# Fitting a minibinder to a putative lytic transglycosylase

The most distinctive residue of this site was a tryptophan in a loop near the target's N-terminus, its large ring surrounded by side chains from two binder helices. The target was a putative lytic transglycosylase from Nocardiaceae, possibly just one domain, and the binder had 88 residues. All structures and outcomes here came from model predictions, and none was measured experimentally.

Target sequence: MPEPRHRRRWLIAHRKDPHVLDHRPPGRARHGHRRSRSRRAARRPGHRCCRHPRPRARPRARPRLDRVPVAFAPWVHAAPLLCPAAQISPAFIAAQLDAESGFDAAAVGPAGQAGPAQLTPQTAAAFLVDADLSGTASPHDIGDAVVALVGADCDLVDRLTAAGKPTDPETIAAAYIGGGANVDHPIAREYARAVTGRL

Starting binder: GVKEEFKELLKILLKIDDRKYMKEQIEGFIKWLKEDYNEKKGELSDSERFDYMMIYLKLVFIRRKLKKGEFGMGKDLTQYFLDLANAE

That tryptophan, the target's Trp10, lay against binder helices 1 and 2. Binder helix 3 ran across a largely nonpolar target surface including Trp75, Leu82, Leu133 and Val147, with Asp155 and Asp158 at one edge. Each candidate carried one binder mutation and was compared with the working design, the best so far.

## The N-terminal target segment and the nonpolar surface

Y21R, in helix 2, left predicted binding about the same. Tyrosine had only grazed the target's Lys16, whereas arginine rested against target His14. The pose shifted and salt bridges formed elsewhere, without a net benefit, so the starting binder remained the working design.

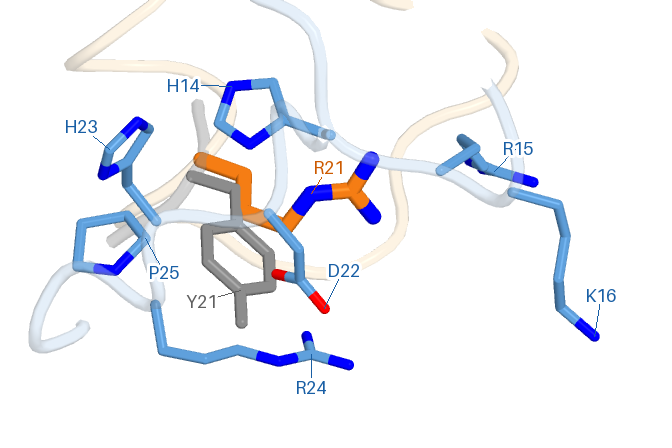
Y21R near target His14 and Lys16, with the old side chain in gray, the new in orange and target residues in blue. Throughout, dashed lines are the polar contacts of just the one model drawn; only those that persist from model to model count as bonds in the text.

With F61L, in helix 3, the candidate was predicted to bind far worse. The phenyl ring had spanned the target's Leu82, Val150 and Gly151, but leucine reached only Leu82. The pose moved, and binder Arg64 and Tyr80 lost hydrogen bonds to the target backbone. Glycine leaves room for a flat ring to lie close against a helix, and a shorter, branched side chain probably could not fill that space.

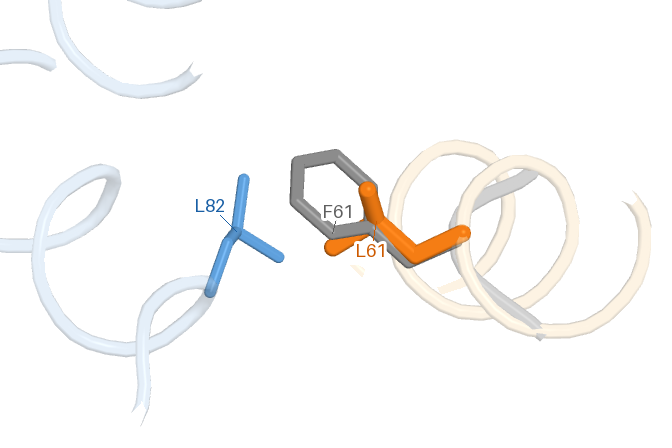
F61L beside target Leu82, with the old binder overlaid on the new pose.

The loop mutation I16T made no real difference to predicted binding and was dropped. Neither isoleucine nor the smaller, polar threonine touched the target consistently, although the pose shifted.

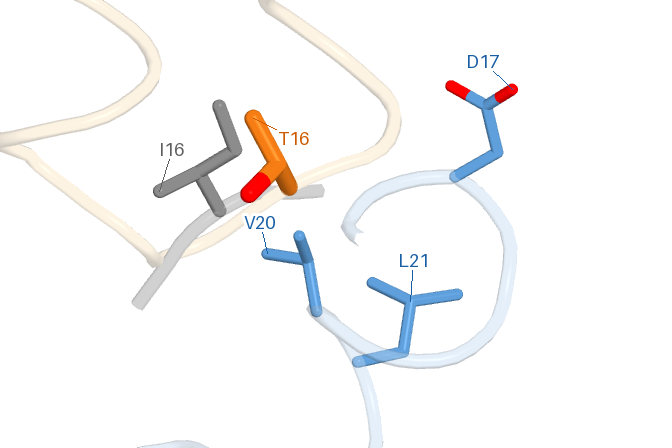
I16T with target Asp17, Val20 and Leu21.

L57N, in helix 3, was predicted to bind better and became the working design. Asparagine kept leucine's contacts with the target's Leu82, Ala131 and Val147, and added a hydrogen bond to the Ala131 backbone. The pose also adjusted, bringing binder Met54 against target Trp75 and binder Lys68 into a salt bridge with target Asp158. Burying an amide is usually costly unless it finds a partner. Here the loop backbone supplied one, which plausibly explained the gain.

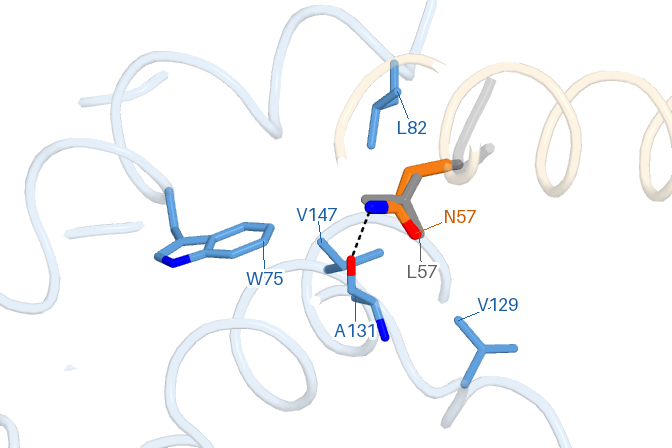
L57N among target Leu82, Ala131 and Val147.

## The edges of the binding face

Predicted binding held steady with G28A in helix 2. Glycine had barely reached the target's Trp10 and Ile12. Alanine's methyl group settled on that isoleucine, and binder Gln25 gained a hydrogen bond to the Trp10 backbone, but the candidate was not kept.

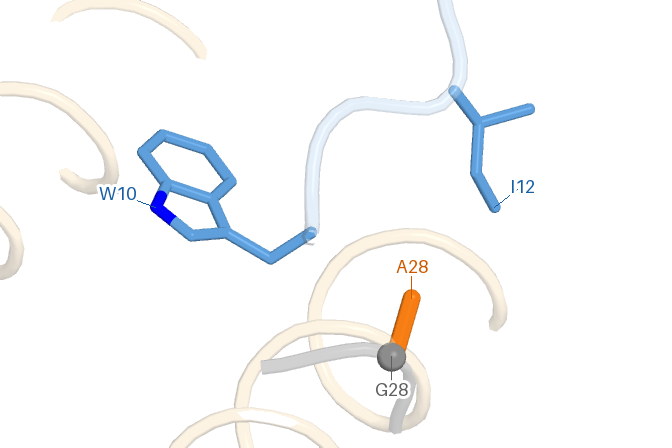
G28A next to target Trp10 and Ile12.

A turn away, E24Q was likewise predicted to bind no differently and was set aside. Both side chains merely brushed the target's Ile12, so removing the charge broke no ion pair with the target.

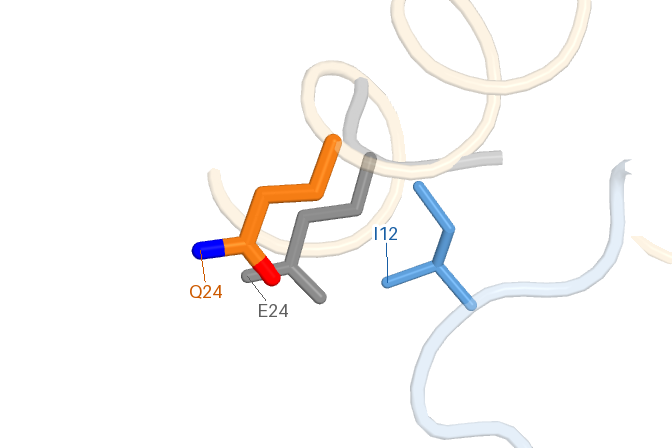
E24Q near target Ile12.

L82G, in the binder's helix 4, had little effect on predicted binding. Neither residue made lasting contact with the target. Glycine tends to destabilize helices, so even this neutral result gave no reason to adopt it.

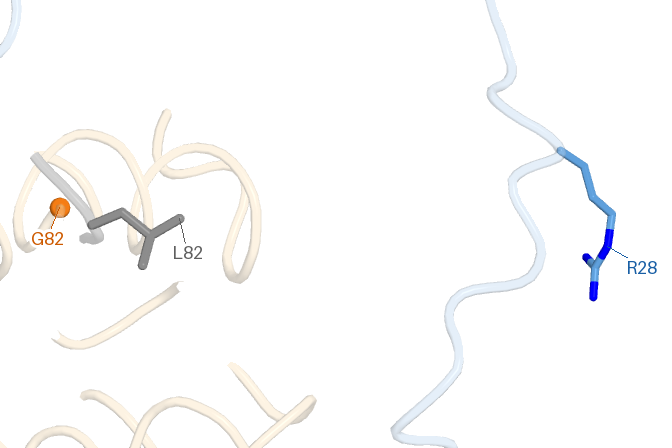
Binder mutation L82G with target Arg28.

The Y37F candidate, altered in helix 2, was predicted to bind about as well as the working design, which stayed in place. Either ring leaned on the target's Leu133, suggesting that the hydroxyl contributed little.

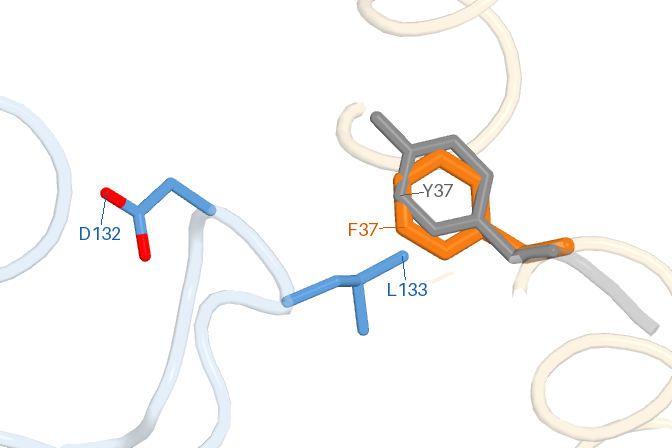
Y37F beside target Asp132 and Leu133.

In helix 1, K15G neither helped nor hurt predicted binding and was discarded. The pose moved, but lysine had no persistent target partner to lose, and glycine found none.

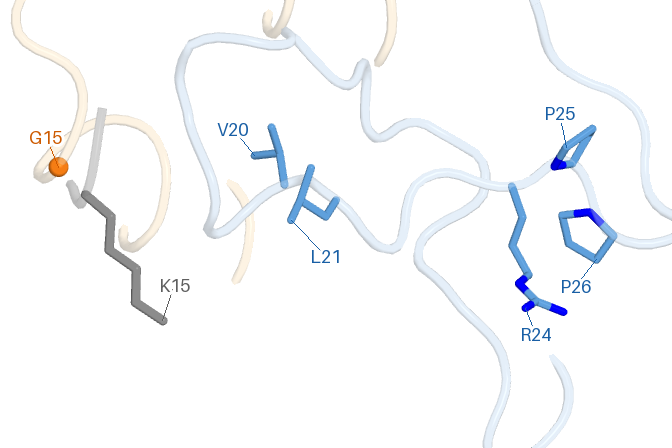
K15G with target Val20, Leu21 and Arg24.

M54I, in helix 3, was also predicted to bind much the same. Flexible methionine had touched the target's Trp75, Ala78 and Leu82, while the shorter, branched isoleucine kept only Ala78. The lost packing apparently mattered little, though methionine stayed.

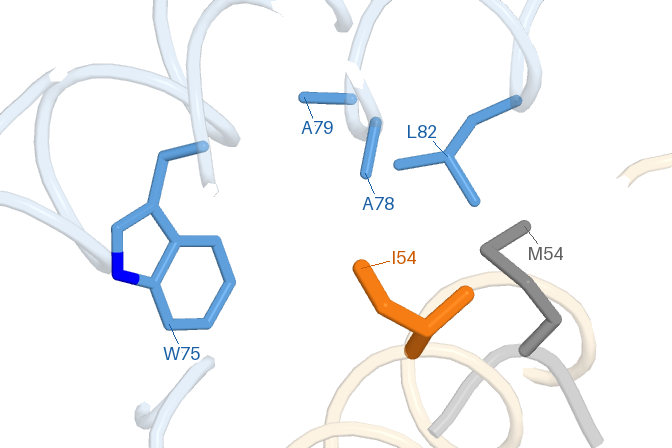
M54I facing target Trp75, Ala78 and Leu82.

Back in helix 2, G28W brought no appreciable change in predicted binding. Where glycine had hardly touched the target, the indole lay on target Ile12, as alanine had. Tolerance of such different sizes suggested an open edge, and glycine was retained.

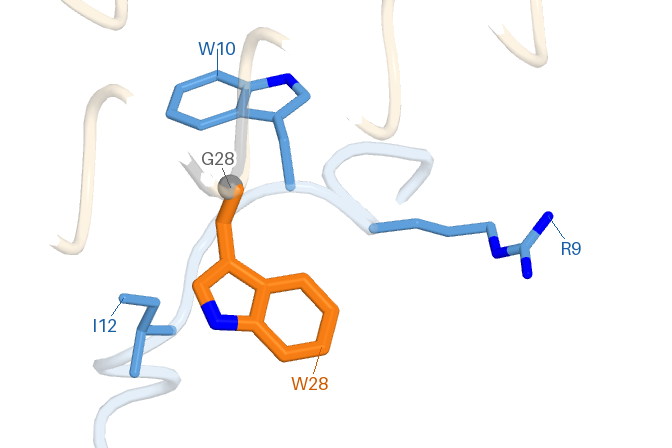
G28W near target Trp10 and Ile12, with the old binder overlaid on the new pose.

D17E, in the loop after helix 1, was predicted to bind on a par with the working design and went no further. Aspartate had rested against the target's Arg24, while the longer glutamate only skimmed target His19. The arginine contact therefore seemed dispensable.

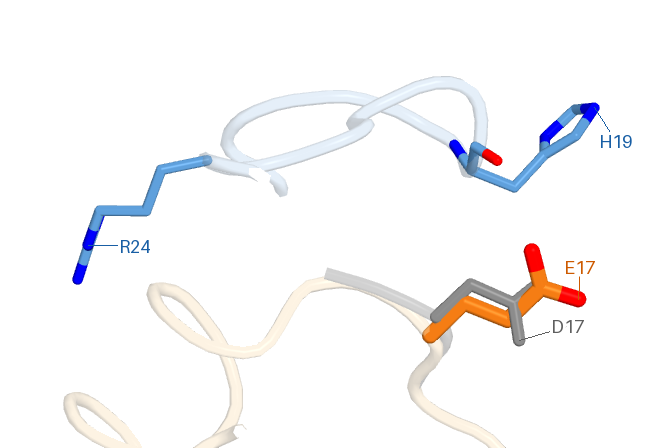
D17E with target His19 and Arg24.

Next door, I16K left the binding prediction essentially unchanged and was not adopted. Lysine, like isoleucine and threonine, made no stable target contact. Elsewhere, binder Glu8 gained a salt bridge to target Arg8, and binder Tyr21 lost touch with target His14.

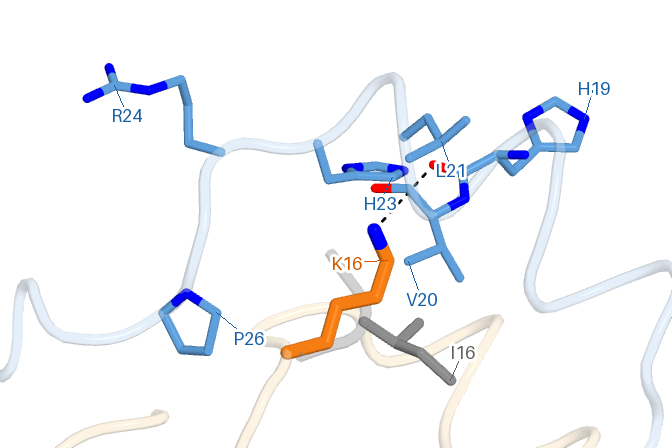
I16K with target His19, Val20, Leu21 and Arg24.

## Around the target's Leu82

N57Y, in helix 3, was predicted to bind much worse, so asparagine stayed. Tyrosine still touched the target's Leu82 and Val147, reached its Trp75 and Val129, and hydrogen-bonded to its Asp144. However, it gave up both the packing and the backbone hydrogen bond at target Ala131. Since leucine had managed without that bond, the ring's bulk probably added to the penalty. This spot seemed to suit a compact side chain lying close to the loop.

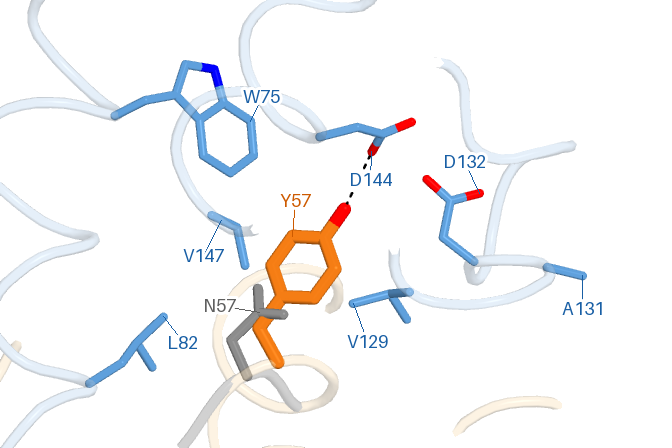
N57Y among target Trp75, Leu82, Ala131, Asp144 and Val147.

The helix 4 mutation F81Y was predicted to bind better and was carried forward. Phenylalanine had made no consistent target contact, whereas tyrosine lay against the target's Leu82 and hydrogen-bonded to its backbone. The added hydroxyl likely gave the ring an anchor, though other contacts changed too. Binder Val60 met target Val129 and binder Met73 met target Asp158, while binder Lys65 gained a salt bridge to target Asp155 and binder Lys68 lost its own to both aspartates.

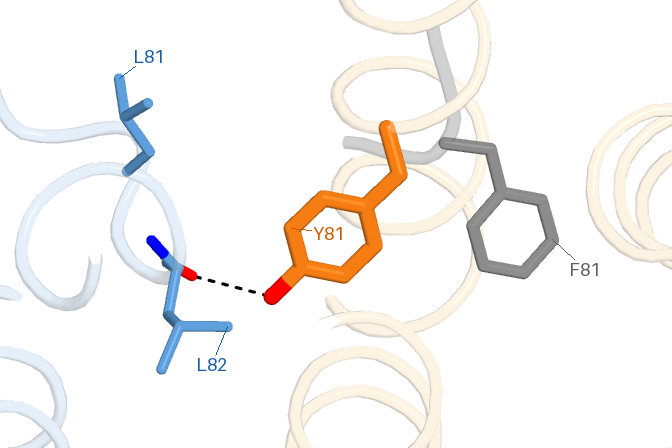
F81Y beside target Leu81 and Leu82, with the old binder overlaid on the new pose.

## The target's loops and Trp75 helix

With K34R, in helix 2, predicted binding stayed level, and lysine was kept. Arginine traded lysine's packing on the target's Leu133 for a salt bridge with target Asp130. Exposed ion pairs compete with water, which may be why the exchange brought nothing.

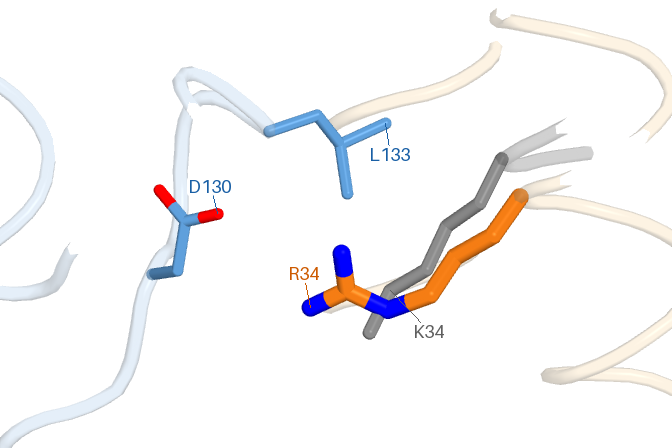
K34R near target Asp130 and Leu133.

E5D, in helix 1, was predicted to bind comparably and was not retained. Glutamate had formed a salt bridge with the target's Arg8 and a hydrogen bond to its Trp10. The shorter aspartate simply rested on Trp10, so those polar links appeared to be optional.

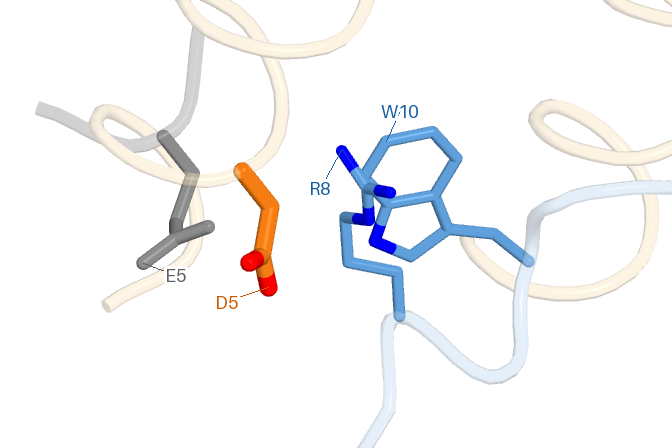
E5D beside target Arg8 and Trp10.

For M54W, in helix 3, the prediction again showed no meaningful change in binding, and methionine remained. Tryptophan extended the packing from the target's Ala78 and Leu82 to its Trp75, Ala79 and Val147. But the pose shifted, binder Phe50 lost target Pro74 and Trp75, and binder Lys34 lost target Leu133. Gains and losses may have cancelled.

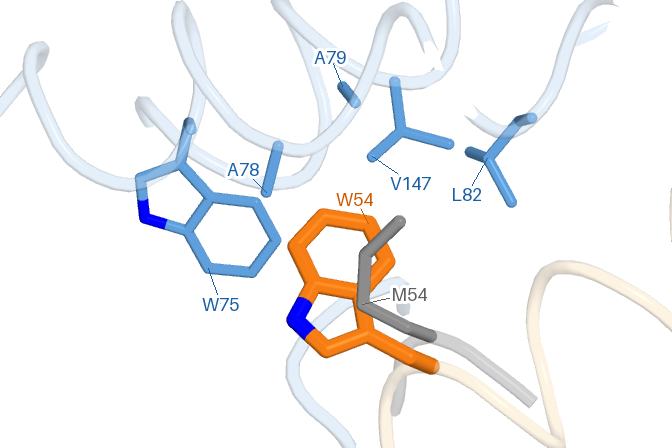
M54W against target Trp75, Ala78, Ala79, Leu82 and Val147.

## The whole interface

The best design combined L57N and F81Y. It was predicted to bind far better than the starting binder, and its interface was modelled with confidence.

Final binder: GVKEEFKELLKILLKIDDRKYMKEQIEGFIKWLKEDYNEKKGELSDSERFDYMMIYNKLVFIRRKLKKGEFGMGKDLTQYYLDLANAE

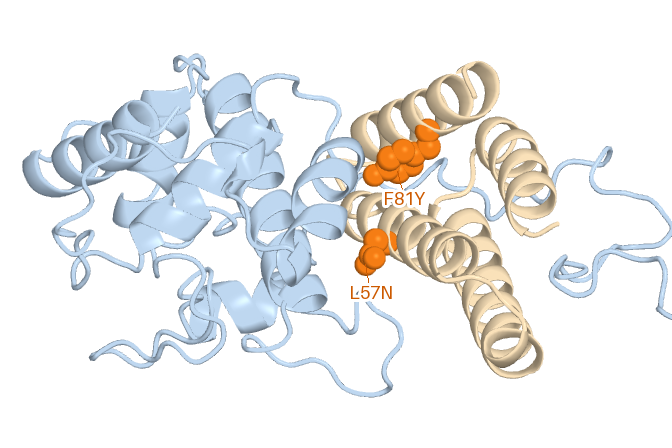
The final complex, with the target in pale blue, the binder in pale orange and the mutated side chains as orange spheres.

The predictions favored nonpolar packing around the target's Leu82, supported by hydrogen bonds to nearby backbone. On the binder, that meant an aromatic ring at position 61 to cover target Val150 and Gly151, a compact amide at 57 to pair with the target's Ala131 backbone, and tyrosine at 81 to reach the target's Leu82 backbone.

Binder Leu9, Ile12, Phe29 and Trp32 enclosed target Trp10, while binder Phe50 and Met53 covered target Trp75. Binder Tyr80 hydrogen-bonded to the neighboring target backbone at Leu81 and Cys83, and binder Lys65 paired with the acidic edge. None of these was mutated, so their importance was inferred from the modelled structure alone.

Binder position 54 accepted hydrophobic side chains of varied size, and extra packing or charge at the periphery brought no predicted gain. The changes the predictions argued against were shrinking the ring at 61 to leucine and putting a bulky aromatic at 57.